Shaping a minibinder against succinyl-diaminopimelate desuccinylase

We start with a 65-residue, three-helix minibinder that rests its second and third helices against a helix and neighboring loop of the bacterial enzyme succinyl-diaminopimelate desuccinylase. Nothing here has been made or tested in a laboratory; all structures and binding effects are predictions.

The target sequence: MSETALDLARALISCPSVTPQDGGTLGVLESRLKASGFRTHRLTFHEEGTPDIDNLYARFGSGAPCLVFAGHTDVVPVGTATDWRFDPFAAKVEDGQLWGRGAADMKGAIAAFTAAALTFIEQHKDFKGSIAFLITGDEEGPSINGTIKLLKWAAEQGEHFDHCIVGEPTNPQVLGDMIKIGRRGSLNGILSITGKQGHVAYPHRADNPVPKLMRLIEALIGTPLDEGTDHFDASNLEVVALSSGTDAYNVIPAKAEARFNIRFNDLWTPQTLELELLARLDSVAEGTAYTLTFEPCNALAFITKPDQFTDLVANAIEKQTGRRPELSTTGGTSDARFISAYCPVVEFGLVGQTMHMVDERVSVADIATLETIYTSILEGYFP

The starting binder: SMTDEEVIAEIDRQIEEMAKYGDGRVPKIVKEIQDNLPPEERIKMYKRLKEVLKKMIERAKRRRQ

The binder's Val26, Ile29 and Leu49 gather around the target's Leu275, while its Met56 lies against Leu278 and Ala279. Arginines line the edges: the binder's Arg25 pairs with the target's Glu274, Arg59 and Arg63 pair with Asp282, and Arg48 hydrogen-bonds to the backbone of Leu267. Every change is made in the binder, and each candidate is compared with the baseline, the best design so far.

The first candidate changes valine 52 to isoleucine and alanine 60 to glutamate. Val52 grazes the target's Glu276 and Ala279, and Ala60 has no steady contact. Predicted binding is weaker, and the complex has no reliable placement. We cannot tell whether the added bulk or the added charge is responsible.

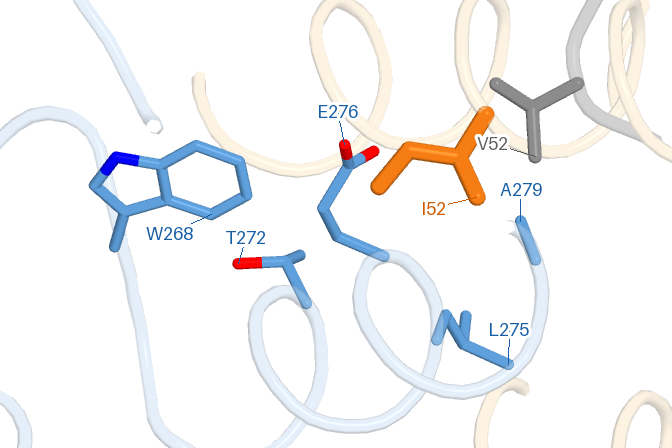
Valine 52 to isoleucine near the target's Leu275, Glu276 and Ala279, with the old side chain gray, the new one orange and target residues blue. Only one of the repeated predictions is pictured each time, with dashes for its possible hydrogen bonds; the text follows the consensus of the predictions, so the two can differ.

Next come lysine 55 to arginine and arginine 59 to histidine. Lys55 has no lasting partner, while Arg59 lies against the target's Asp282 and Ser283, forming a salt bridge with the aspartate. The pair is predicted to boost binding and becomes the baseline. Arg55 now bridges to Glu276, and His59 keeps only Ser283. Elsewhere in the binder, Arg25 leaves the target's Glu274 and Leu292 backbone for Asp282, Val52 settles against Glu276, and Val26 loses Leu275. The rearranged charge pairs may explain the gain, but neither change can claim it alone.

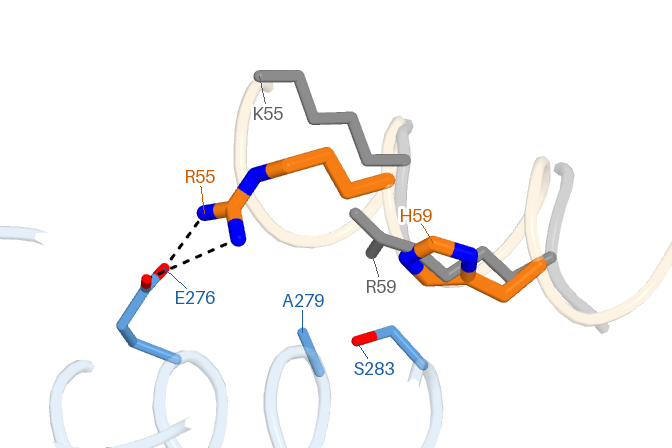
Lysine 55 to arginine and arginine 59 to histidine by the target's Glu276, Ala279 and Ser283, with the old binder overlaid on the new pose.

Now take leucine 49 to valine, at a position that presses on the target's Leu275. Predicted binding is much stronger, and we carry the valine forward. It touches the same leucine, so the contacts alone offer no explanation. Perhaps a shorter hydrophobic side chain lets the helices sit more snugly.

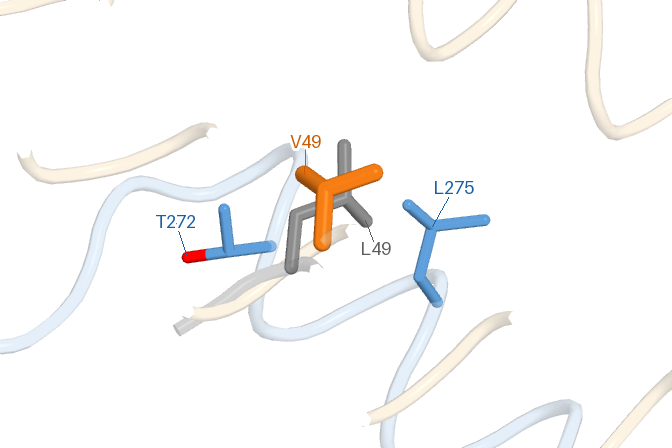
Leucine 49 to valine beside the target's Thr272 and Leu275.

On the second helix, we have isoleucine 29 to arginine. The isoleucine nestles among the target's Gln271, Glu274 and Leu275. This candidate scores far below the baseline, and no dependable pose emerges. Although a glutamate is nearby, a long, charged side chain probably fits poorly against Leu275.

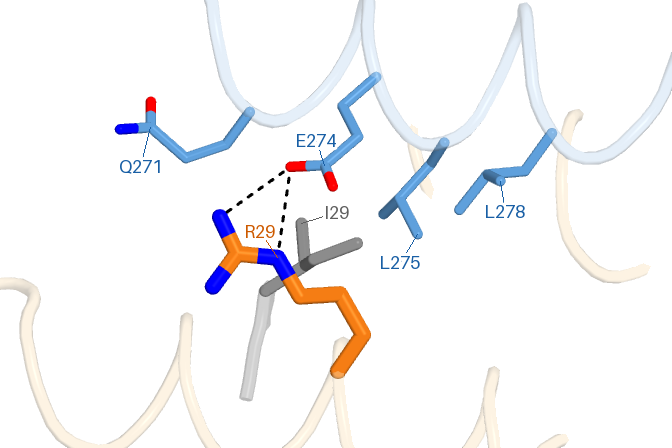
Isoleucine 29 to arginine among the target's Gln271, Glu274, Leu275 and Leu278.

Consider arginine 25 to tyrosine. This arginine lies along the target's Leu278, pairs with Asp282 and hydrogen-bonds to Tyr290. The change is predicted to diminish binding sharply, leaving the binder's position uncertain. A rigid, neutral ring cannot form the salt bridge, which likely accounts for part of the loss.

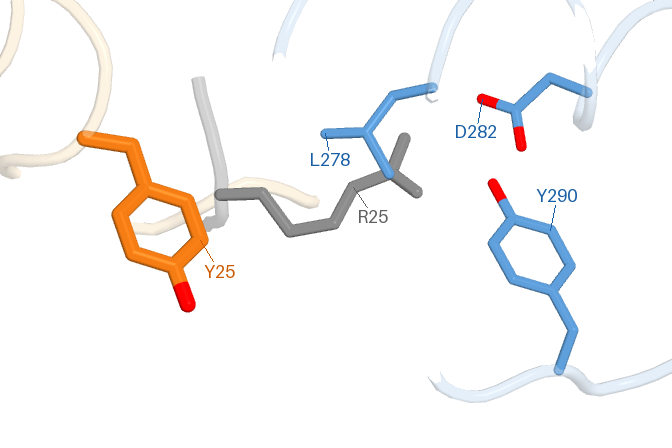
Arginine 25 to tyrosine near the target's Leu278, Asp282 and Tyr290, with the variant overlaid on the earlier pose.

Another candidate combines isoleucine 29 to valine with arginine 48 to glutamine. Ile29 meets the target's Gln271, Glu274 and Leu275; Arg48 rests on Trp268 and bonds to the Leu267 backbone. Together they score below the baseline. Val29 keeps all three neighbors and Gln48 keeps the tryptophan, but the hydrogen bond disappears. That loss, thinner packing from valine, or both could be the cause.

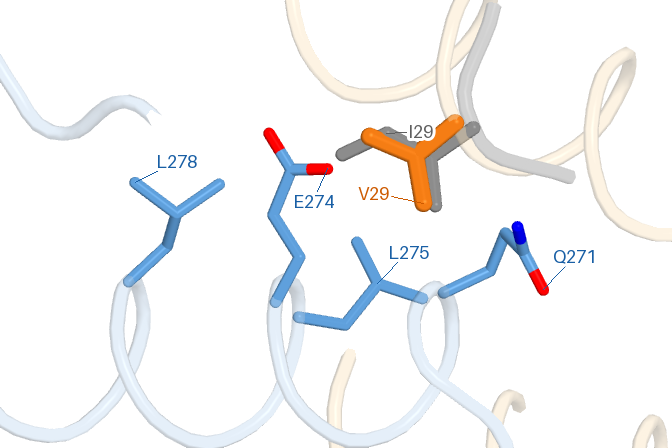
Isoleucine 29 to valine by the target's Gln271, Glu274, Leu275 and Leu278.

Moving to a binder loop, we come to glycine 24 to glutamate. The glycine makes no steady contact with the target. Predicted binding is stronger, so this is our new baseline. The glutamate finds no regular partner either, leaving the gain unexplained by contacts. Replacing a flexible glycine might steady the loop just before Arg25.

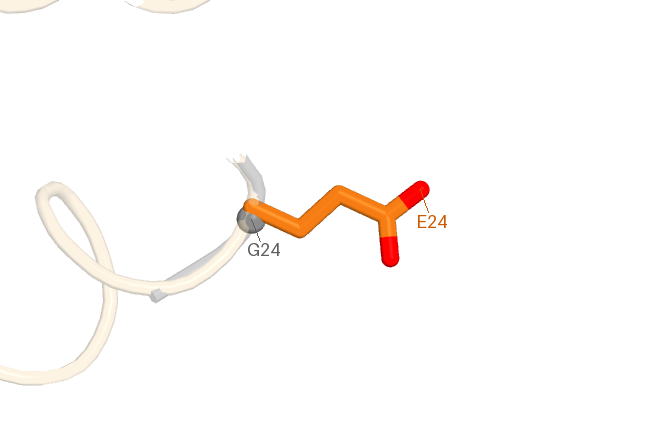
Glycine 24 to glutamate, with no target residue close enough to show.

What about asparagine 36 to glutamate? The asparagine only brushes the target's Gln271. Predicted binding is about the same, and the baseline stands. Glu36 does hydrogen-bond to Gln271, but such a bond at the rim may do little more than replace one to water.

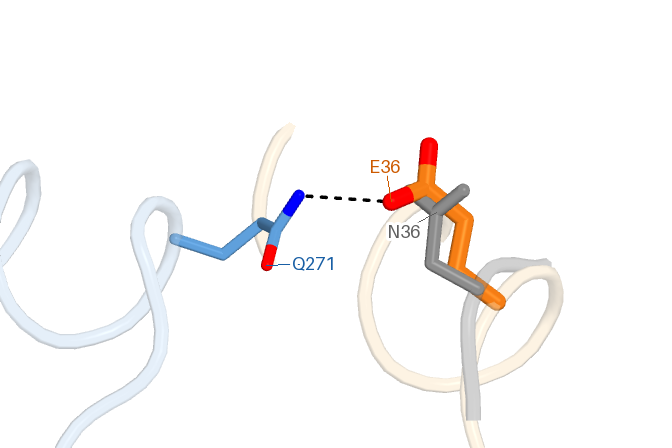
Asparagine 36 to glutamate next to the target's Gln271.

On the third helix, methionine 56 to alanine alters a residue that covers the target's Ala279. The result scores far below the baseline. Ala56 hardly reaches Ala279, and the binder's Asp23 now sits near the like-charged Asp282 of the target. A small target residue apparently needs a long partner to fill the space above it.

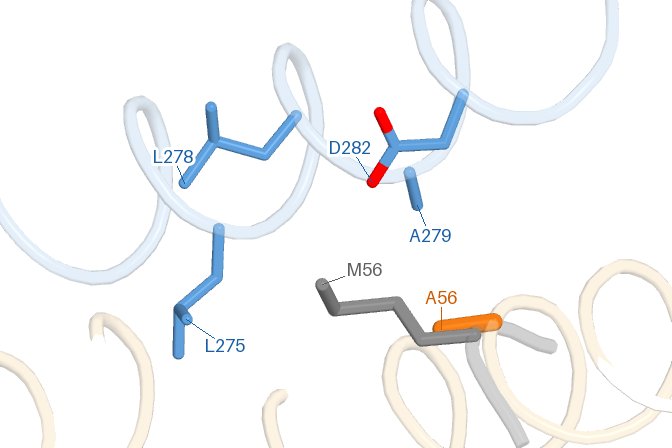
Methionine 56 to alanine near the target's Leu275, Leu278, Ala279 and Asp282.

Here we pair lysine 20 to glutamate with valine 52 to isoleucine. Lys20 has no steady target contact, and Val52 now rests on the target's Leu275 and Glu276. Predicted binding holds roughly level, so neither is kept. Glu20 stays unengaged, and Ile52 has the same partners as valine. Isoleucine seems tolerable here, though the different baseline means we cannot pin its earlier result on the glutamate at position 60.

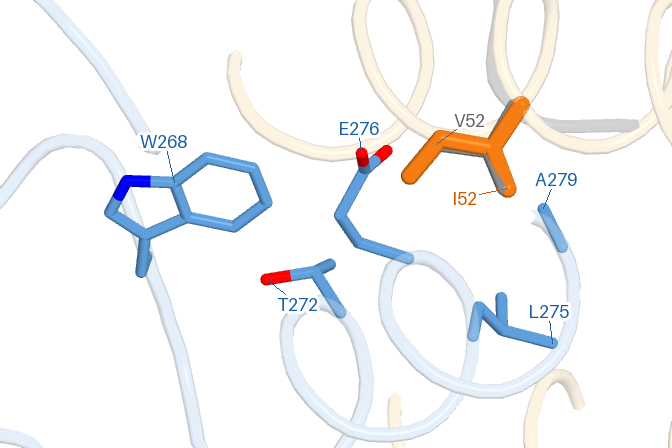
Valine 52 to isoleucine beside the target's Thr272, Leu275 and Glu276.

Then there is glutamate 32 to aspartate. Glu32 leans on the target's Gln271, close to the negative charge of Glu274. The candidate scores about even with the baseline, which stays. Asp32 keeps Gln271 and is clear of Glu274, suggesting that this repulsion costs little.

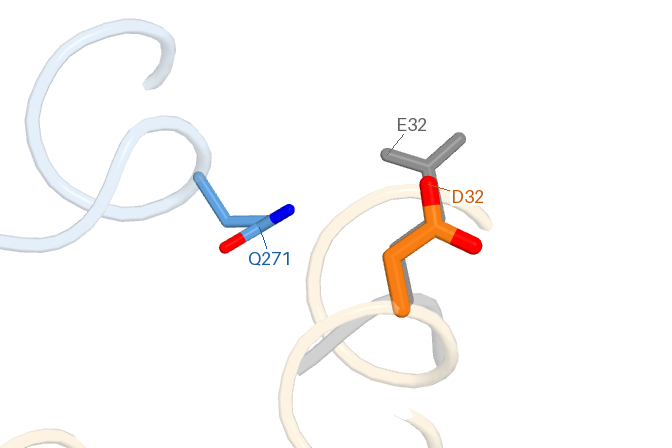
Glutamate 32 to aspartate alongside the target's Gln271.

We turn to leucine 53 to tryptophan, where the leucine just skims the target's Leu275. Predicted binding is far weaker, with no trustworthy pose. The large ring may crowd the interface or disturb the binder's own core.

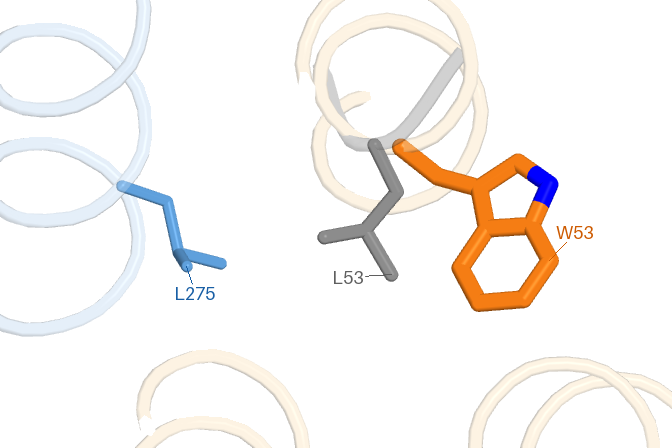
Leucine 53 to tryptophan near the target's Leu275.

In the first helix, the changes are isoleucine 11 to valine and aspartate 12 to glutamate. Neither original residue holds on to the target. Predicted binding is essentially unchanged, and we keep the baseline. The binder's Arg48 picks up the target's Thr272, but both new residues remain unengaged, consistent with conservative changes away from the interface.

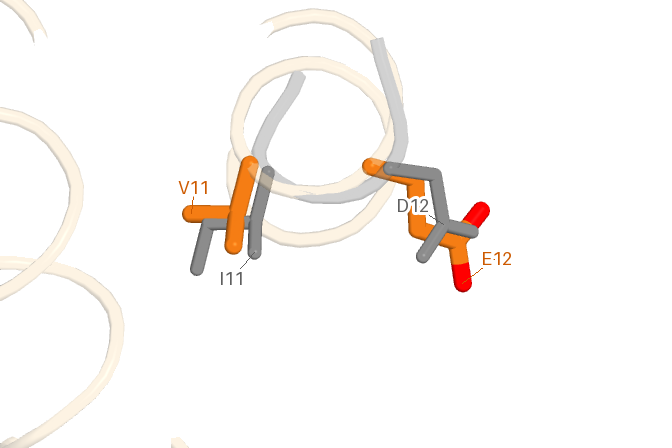
Isoleucine 11 to valine and aspartate 12 to glutamate, with no target residue near enough to draw.

Back among the target's Gln271, Glu274 and Leu275, we try isoleucine 29 to methionine. This is predicted to diminish binding. Met29 keeps those partners and adds Leu278. The binder's Arg48 gains Thr272 and its Glu32 moves clear of Glu274, but its Asp23 approaches the target's Asp282. That repulsion may contribute, or flexible methionine may simply fit less well than branched isoleucine.

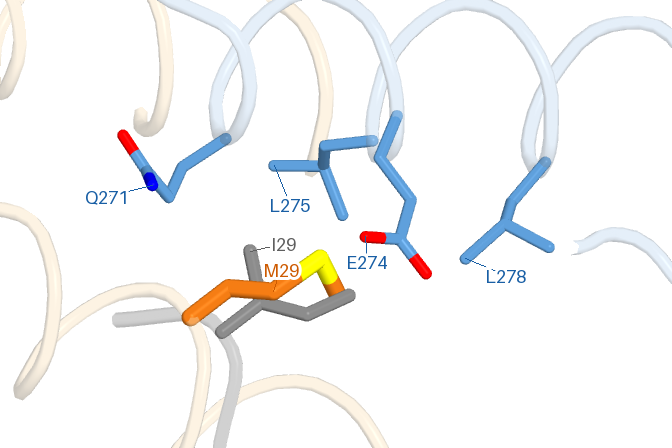
Isoleucine 29 to methionine amid the target's Gln271, Glu274, Leu275 and Leu278.

Now for leucine 37 to valine, in a binder loop that touches the target's Thr269. It scores much like the baseline and is not retained. Valine still meets Thr269, so either length seems to serve at this edge.

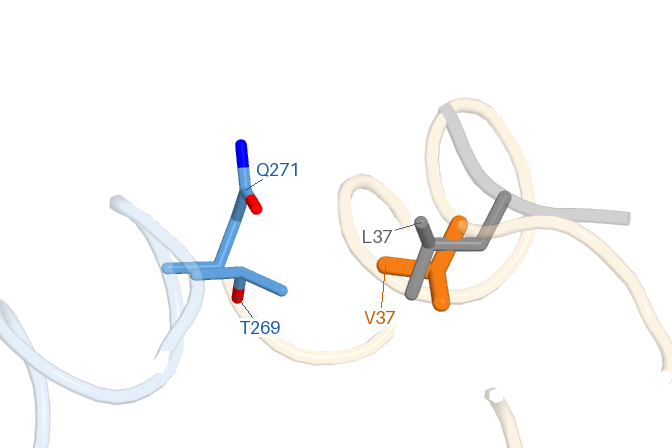
Leucine 37 to valine by the target's Thr269 and Gln271.

The next candidate joins isoleucine 29 to histidine with glutamate 32 to asparagine. Both original residues touch the target's Gln271, with Ile29 also against Glu274 and Leu275. Predicted binding is much weaker. The binder shifts: His29 only grazes the target's Ala341 and Pro344, Asn32 has no steady partner, and Met45 loses the target's Trp268. A polar ring at position 29 plausibly unseats the packing, although the two changes are not separated.

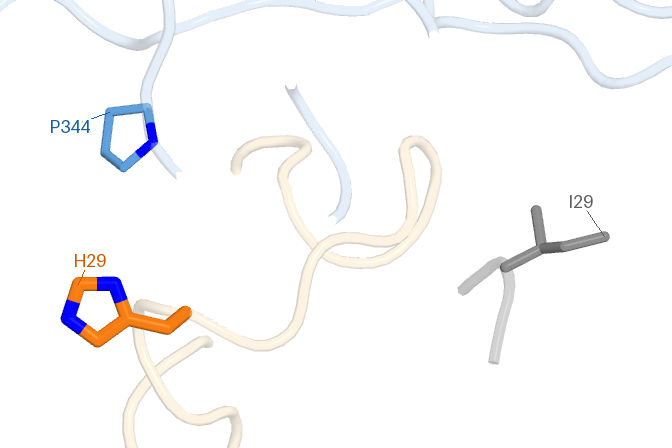
Isoleucine 29 to histidine near the target's Pro344, with the old binder overlaid on the new pose.

The best design therefore carries glycine 24 to glutamate, leucine 49 to valine, lysine 55 to arginine and arginine 59 to histidine. Its predicted binding is far stronger than at the start, and its interface is modelled with confidence.

The final binder: SMTDEEVIAEIDRQIEEMAKYGDERVPKIVKEIQDNLPPEERIKMYKRVKEVLKRMIEHAKRRRQ

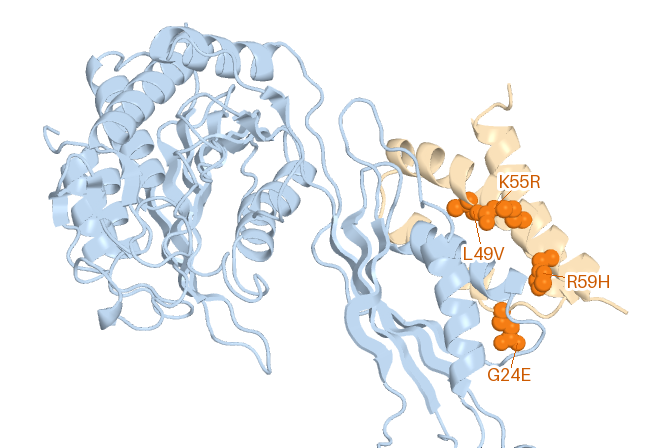
The whole final complex, with the target pale blue, the binder pale orange and side chains that differ from the start as orange spheres.

So what does this target want? The predictions favor closely sized hydrophobic side chains around its Leu275: isoleucine at binder position 29, valine at 49, and valine or perhaps isoleucine at 52. They favor a long side chain at 56 to cover the target's Ala279. The binder's Met45 also lies across the target's loop from Leu267 to Thr269, though it is never varied.

Around that center, they favor arginine at binder position 25, facing the target's Asp282 and Tyr290, and glutamate over glycine at 24. Arg55 against the target's Glu276, His59 against Ser283 and Arg48 at the Leu267 backbone belong to the preferred arrangement, with their individual worth unresolved. Binder positions 32, 36 and 37 accept modest changes. The predictions argue against charged or polar residues at 29, tyrosine at 25, great bulk at 53 and a cavity at 56.